# Designing a minibinder for a Cyanophyceae DUF2949 domain-containing protein

Target sequence: MPSQRQKQLIEFLQTELAVSSEAIAMGLRKAGQTTNLLPMALWQYGLVSTEQLSQIFDWLEEFGPAAP

Starting binder: SLYGTLQQIAKDSVDEFVKNNPEHMKDPKFREALKGIQGPMADLIDLMYAEIKEKAGDDPAAIRDYEKLLRRMFKVMNEALIQ

Here is the predicted structure of the unmutated complex.
Amino acid sequence: MPSQRQKQLIEFLQTELAVSSEAIAMGLRKAGQTTNLLPMALWQYGLVSTEQLSQIFDWLEEFGPAAP
Amino acid sequence: SLYGTLQQIAKDSVDEFVKNNPEHMKDPKFREALKGIQGPMADLIDLMYAEIKEKAGDDPAAIRDYEKLLRRMFKVMNEALIQ
């Protein structure tokens, strides 16, 4: 089941980075049940740039599961 | 070499992860899972190598940024093993 954080990540991708819903769906199919792998899946498919991937990782470090 | 540097980043990332997670290393299933990411890590190295050659060329600052990004990717891959 998608977590609240996964929904927040998807919202960030769509609103801040303008990643399409179709691209996100492709990334989720490849990442499977491992939510943390979505950004890498998107990058591997060429659906986000390296600059966008860096922004995603920055977001995750501030709001991700490991942050207090 | 560039490729050798990317391989060393992966090795260092795994070594650091193992050092920081001694309790998990007692579990044979965890050790097997850790071996299982070698292939996916090698795939990421190949993709990153191609990206650097295409986009960074010989620019040392750009190469270092890509290397930092690769380290972040490996950290996520390692941490997925315990989540």

All structures and binding outcomes here are a model's predictions, not measurements.

## E51→V, L69→Y and M73→L

What follows from E51→V, L69→Y and M73→L in the starting binder, where E51 touches target T50, L69 touches target T50, L53, S54 and F57, and M73 touches target M40, W43, L53 and F57?

Predicted affinity falls sharply, and the starting design stays. The candidate has no reliable placement on the target, and no single substitution can be blamed.

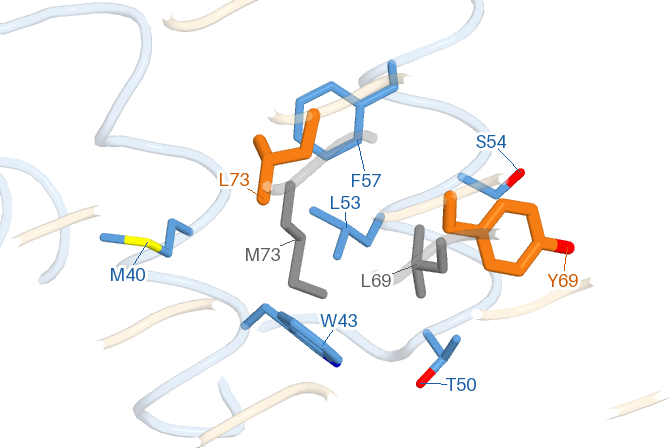
L69→Y and M73→L, with old side chains in gray, new ones in orange, and target M40, W43, T50, L53, S54 and F57 in blue. Only one of the repeated predictions is pictured each time, with dashes for its possible hydrogen bonds; a bond that most other predictions lack is treated as absent in the text.

## L69→R

How does the binder fare with L69→R alone, replacing the helix 4 leucine that lies against target T50, L53, S54 and F57?

The substitution is computed to be strongly unfavorable and is dropped. No dependable pose emerges, but a long, charged arginine probably suits the nonpolar L53 and F57 poorly.

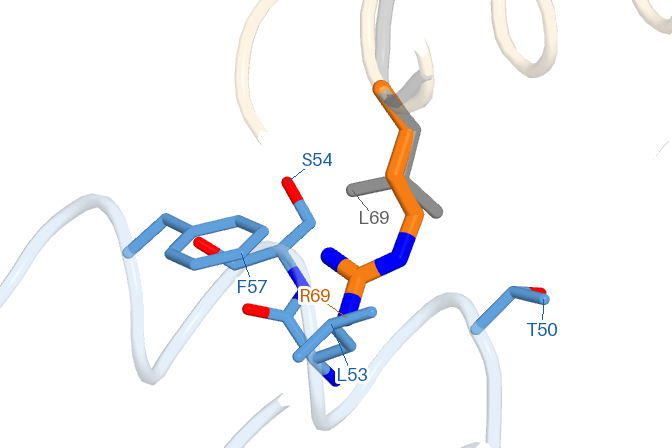
L69→R laid onto the earlier pose, beside target T50, L53, S54 and F57.

## L69→K and A80→S

What if L69→K replaces that same leucine while A80→S replaces a binder alanine that grazes target T34?

This candidate greatly underperforms in silico and is set aside. Its placement is uncertain. Burying lysine's charge is a plausible cost, though the serine's share is unknown.

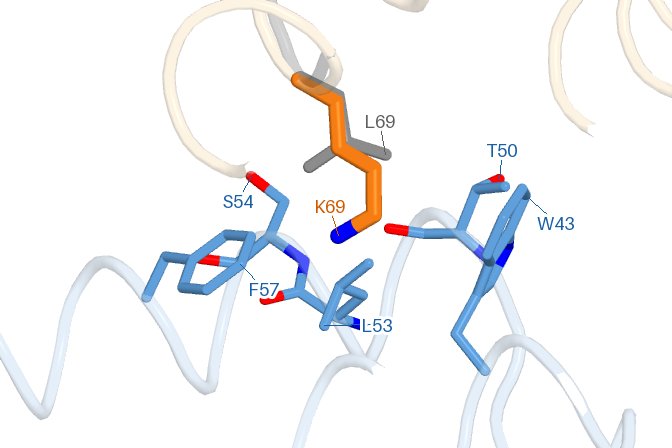
L69→K laid onto the earlier pose, beside target W43, T50, L53, S54 and F57.

## Y66→L

The binder's Y66, on helix 4, rests against target T50. What does Y66→L do?

Predicted affinity rises, making this the best design so far. Leucine touches T50 too, so the contacts alone do not explain the gain. A smaller nonpolar side chain may fit more easily beside the threonine.

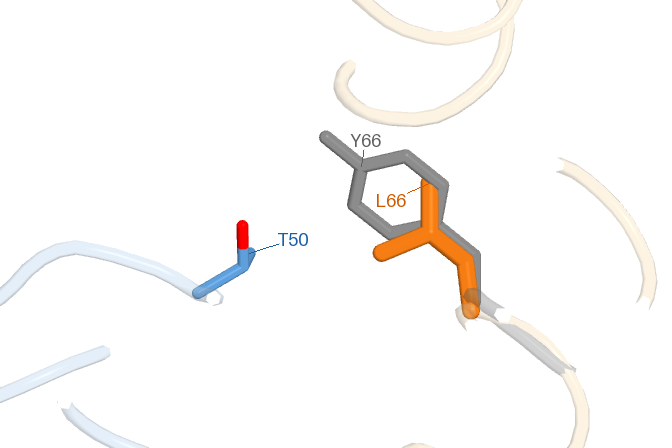
Y66→L beside target T50.

## L69→F

With L66 in place, how does L69→F suit the binder position facing target T50, L53, S54 and F57?

It is predicted to be highly deleterious, so leucine stays. The model finds no convincing bound arrangement. Since phenylalanine is also hydrophobic, the site probably selects for size and shape as well.

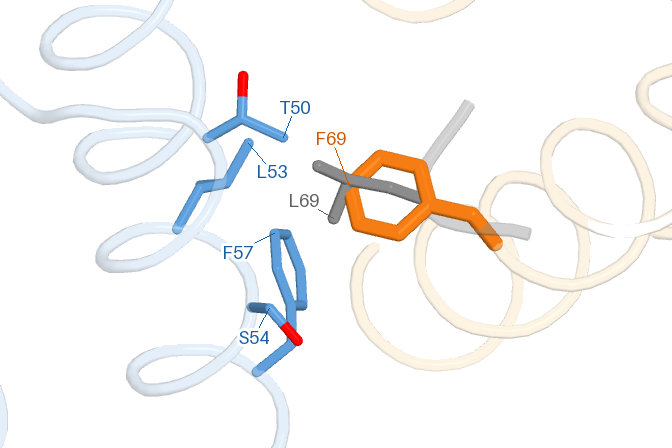
L69→F among target T50, L53, S54 and F57.

## E51→N

On binder helix 3, E51 leans against target T50. What comes of the shorter, uncharged E51→N?

The candidate underperforms in silico and is not kept. Asparagine contacts target W43 instead of T50, suggesting that glutamate's reach or charge helps it sit against the threonine.

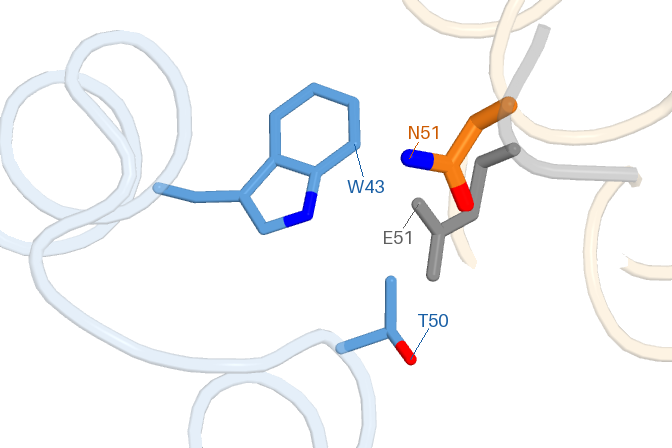
E51→N with target W43 and T50.

## E51→L, L69→I and A80→T

Binder E51 meets target T50, L69 sits against the target's L53 and F57 patch, and A80 skims target T34 and L37. How do E51→L, L69→I and A80→T fare together?

Predicted affinity falls steeply, and all three are discarded. L51 moves to target W43 and T80 meets target N36, while I69 only brushes leucine's former partners. Binder L44 also loses target W43, and binder L66 loses T50. Isoleucine's different branching may loosen the packing, although its effect is not isolated.

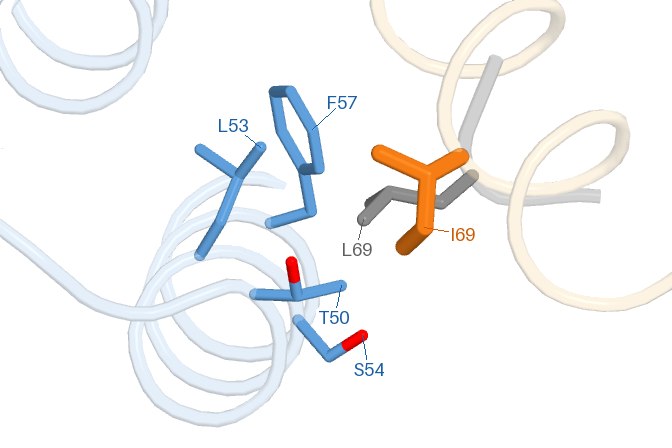
L69→I with target T50, L53, S54 and F57.

## L47→Y, R72→E and M77→N

In the binder, L47 contacts target W43 and Q44, and M77 contacts target M40. R72 forms salt bridges with target D58 and E61, lies against target F57 and hydrogen-bonds to its backbone. What do L47→Y, R72→E and M77→N bring?

The set is computed to be very unfavorable and is left behind. No trustworthy pose results. Glutamate could repel the target's acidic pair, and asparagine could sacrifice nonpolar contact with M40.

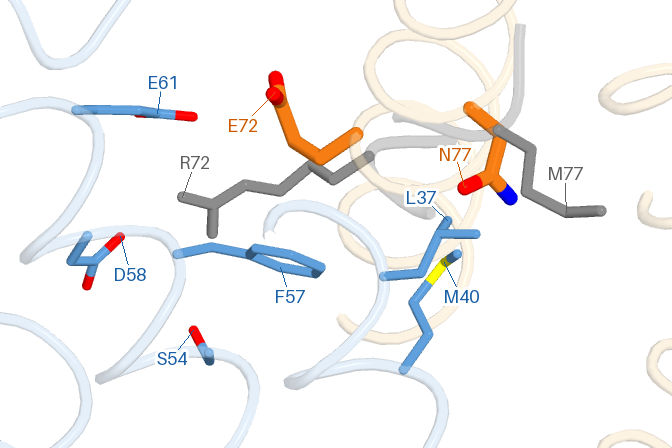
R72→E and M77→N laid onto the earlier pose, with target L37, M40, S54, F57, D58 and E61.

## L47→Y, L69→M and R72→K

What about L47→Y with L69→M and the charge-preserving R72→K, replacing binder residues that face target W43, L53 and the acidic pair, respectively?

Predicted affinity falls far below that of the best design so far, which stands. The binder shifts: Y47 touches W43 and hydrogen-bonds to target T50, M69 only grazes target S54, and K72 touches E61 but keeps a salt bridge only to D58. Other contacts rearrange, with binder E51 and L66 both leaving T50. Similar chemistry at 69 and 72 apparently does not preserve the fit in this combination.

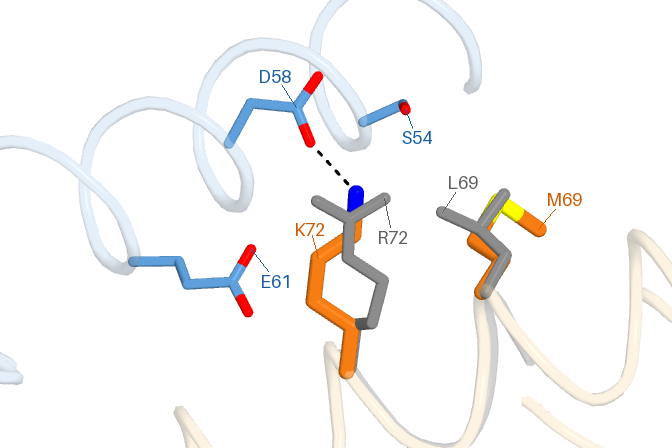
R72→K and L69→M near target S54, D58 and E61, with the old binder laid onto the new pose.

## L44→I and Q83→S

Binder L44, on helix 3, contacts target W43 and Q44, while the terminal Q83 brushes target N36. What is the effect of L44→I with Q83→S?

The pair is predicted to be beneficial and is carried forward. I44 lies against target M40 and Q44, S83 makes no lasting contact, and binder A80 settles against target L37. Better nonpolar packing around M40 and L37 may account for the gain, but neither substitution is tested alone.

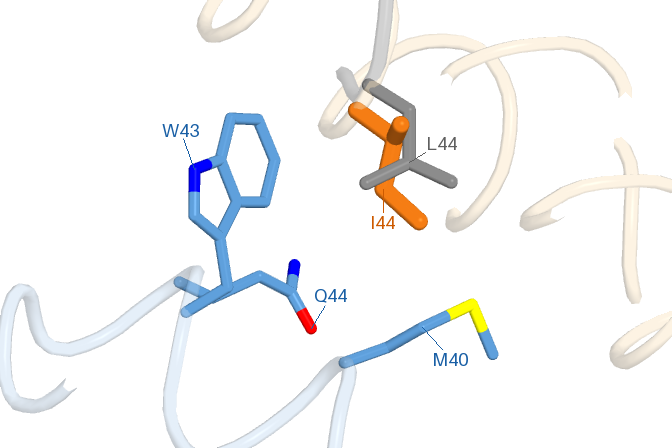
L44→I with target M40, W43 and Q44.

## P40→K, V76→S and A80→S

How does the binder respond to P40→K, V76→S and A80→S, given that P40 on helix 3 has no stable target partner, V76 touches target N36, M40 and F57, and A80 touches target L37?

The candidate outperforms the best design so far in silico and replaces it. S76 hydrogen-bonds to the N36 backbone and still meets F57, S80 keeps L37, and K40 lightly touches M40. Binder E51 gains target W43, and binder M77 gains L37. The new hydrogen bond may help, as may removing a proline from a helix, but the credit cannot be divided.

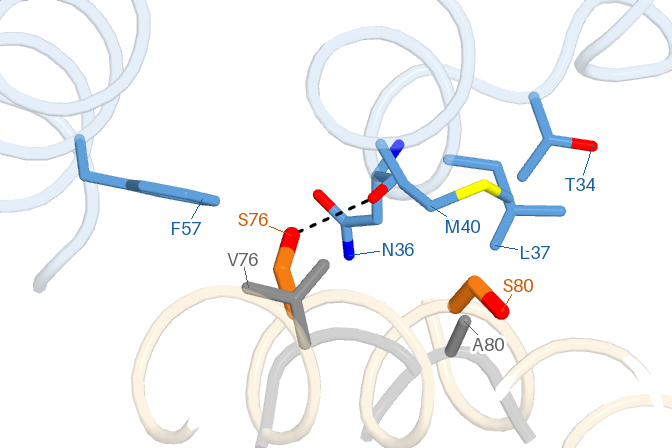
V76→S and A80→S with target T34, N36, L37, M40 and F57.

## E51→K

Binder E51 now touches both target W43 and T50. What happens when E51→K reverses its charge?

The reversal is computed to be strongly unfavorable, and glutamate remains. Lysine keeps only W43, and binder L66 and L69 lose T50 as well. As with asparagine, this suggests that glutamate helps seat the binder around T50.

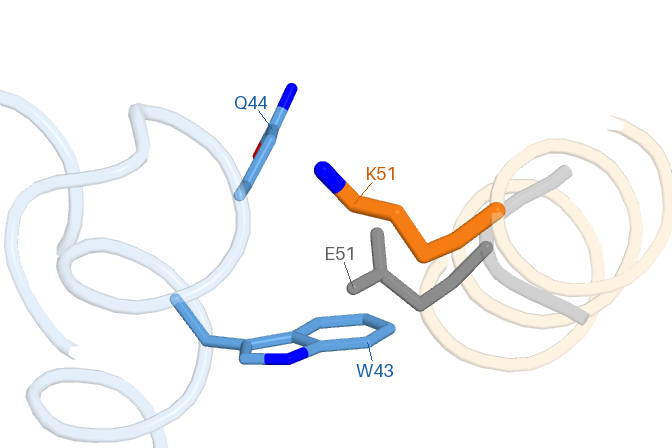
E51→K near target W43 and Q44, with the old binder laid onto the new pose.

## L69→Y

What does L69→Y do on its own, with the binder's leucine still against target T50, L53, S54 and F57?

Predicted affinity falls heavily, and the substitution is rejected. The binder cannot be placed with confidence. Like phenylalanine, tyrosine probably brings a ring that fits poorly in leucine's space.

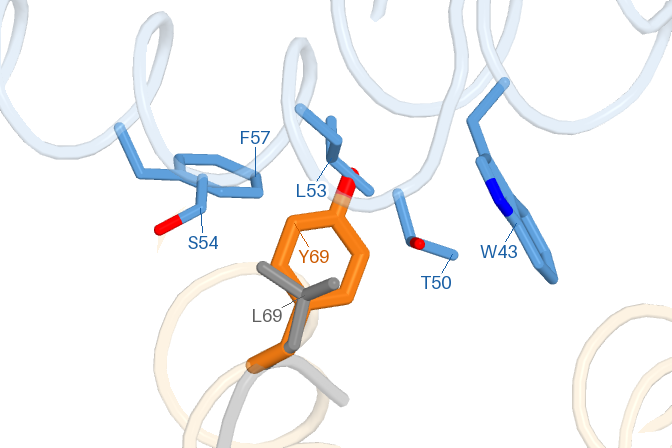
L69→Y laid onto the earlier pose, beside target W43, T50, L53, S54 and F57.

## E51→M, L69→F and S80→D

How do E51→M, L69→F and S80→D combine, replacing binder contacts with target W43 and T50, the L53 and F57 patch, and L37, respectively?

Together they are predicted to be severely deleterious, and none is retained. There is no reliable pose to inspect. L69→F may suffice, given its earlier result alone, and aspartate beside the nonpolar L37 could add a penalty.

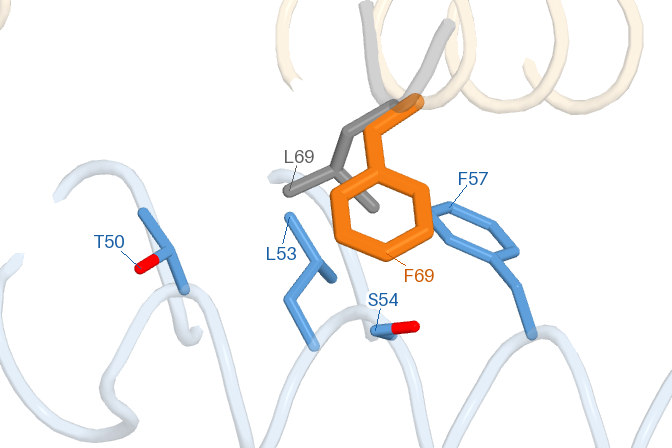
L69→F laid onto the earlier pose, beside target T50, L53, S54 and F57.

## L47→I

Binder L47 rests against target W43 and Q44. What results when L47→I moves its branch point toward the backbone?

This candidate underperforms in silico, so leucine is kept. Isoleucine holds W43 but loses Q44, and binder E51 loses W43. Leucine's shape seems better able to span the two target residues.

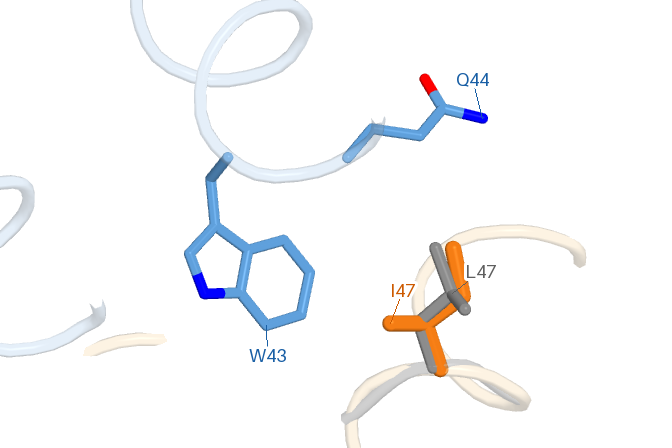
L47→I with target W43 and Q44.

## I37→M, R64→K and L66→K

In the binder, I37 skims target L37, R64 has no persistent target contact, and L66 meets target T50. Where do I37→M, R64→K and L66→K lead?

They are computed to be unfavorable and are not adopted. M37 still only skims L37, K64 remains without a partner, and K66 hydrogen-bonds to T50. Binder E51 loses target W43, and binder S76 loses target F57. The new bond may not repay the lost packing, though no one substitution is singled out.

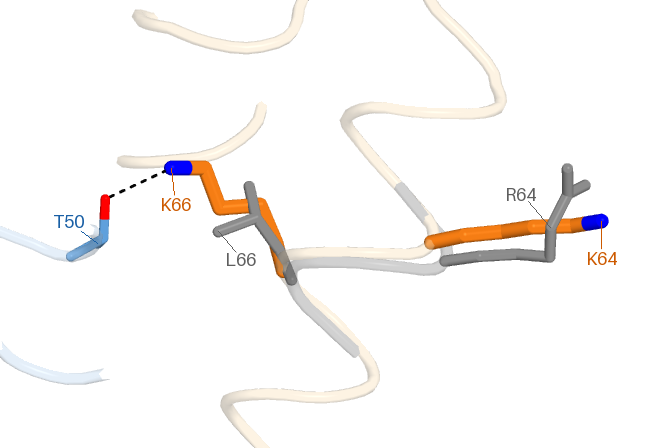
L66→K and R64→K with target T50.

## The final design

The best design overall carries P40→K, L44→I, Y66→L, V76→S, A80→S and Q83→S. It far outperforms the starting binder in silico, and its interface is predicted with confidence.

Final sequence: SLYGTLQQIAKDSVDEFVKNNPEHMKDPKFREALKGIQGKMADIIDLMYAEIKEKAGDDPAAIRDLEKLLRRMFKSMNESLIS

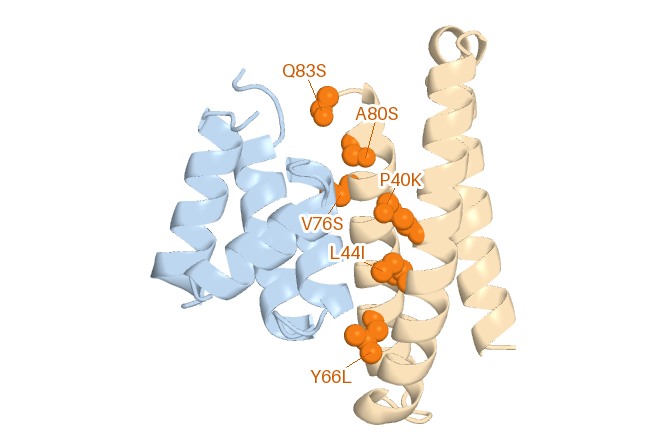
The final complex, with the target in pale blue, the binder in pale orange and side chains that differ from the start as orange spheres.

## What this target wants from a binder

The predictions favor two binder helices covering the target's nonpolar L37, M40, W43, L53 and F57. On helix 3, I44, L47 and M48 gather around W43, with leucine preferred to isoleucine at 47. Glutamate at 51 spans target W43 and T50 and is favored over asparagine and especially lysine.

On helix 4, the clearest predicted preference is leucine at 69. Arginine, phenylalanine and tyrosine are each highly unfavorable there, as are combinations containing lysine, isoleucine or methionine. Leucine is also preferred to tyrosine at 66. Binder M73 and M77 supply nonpolar contact, and R72 pairs with target D58 and E61, although these three are changed only in combinations. Small serines at 76 and 80 are accommodated near target N36 and L37 as part of a favorable set.

Overall, the predictions favor keeping the packing around target T50 and W43 intact, retaining arginine opposite the acidic pair, and avoiding rings or positive charge at binder position 69.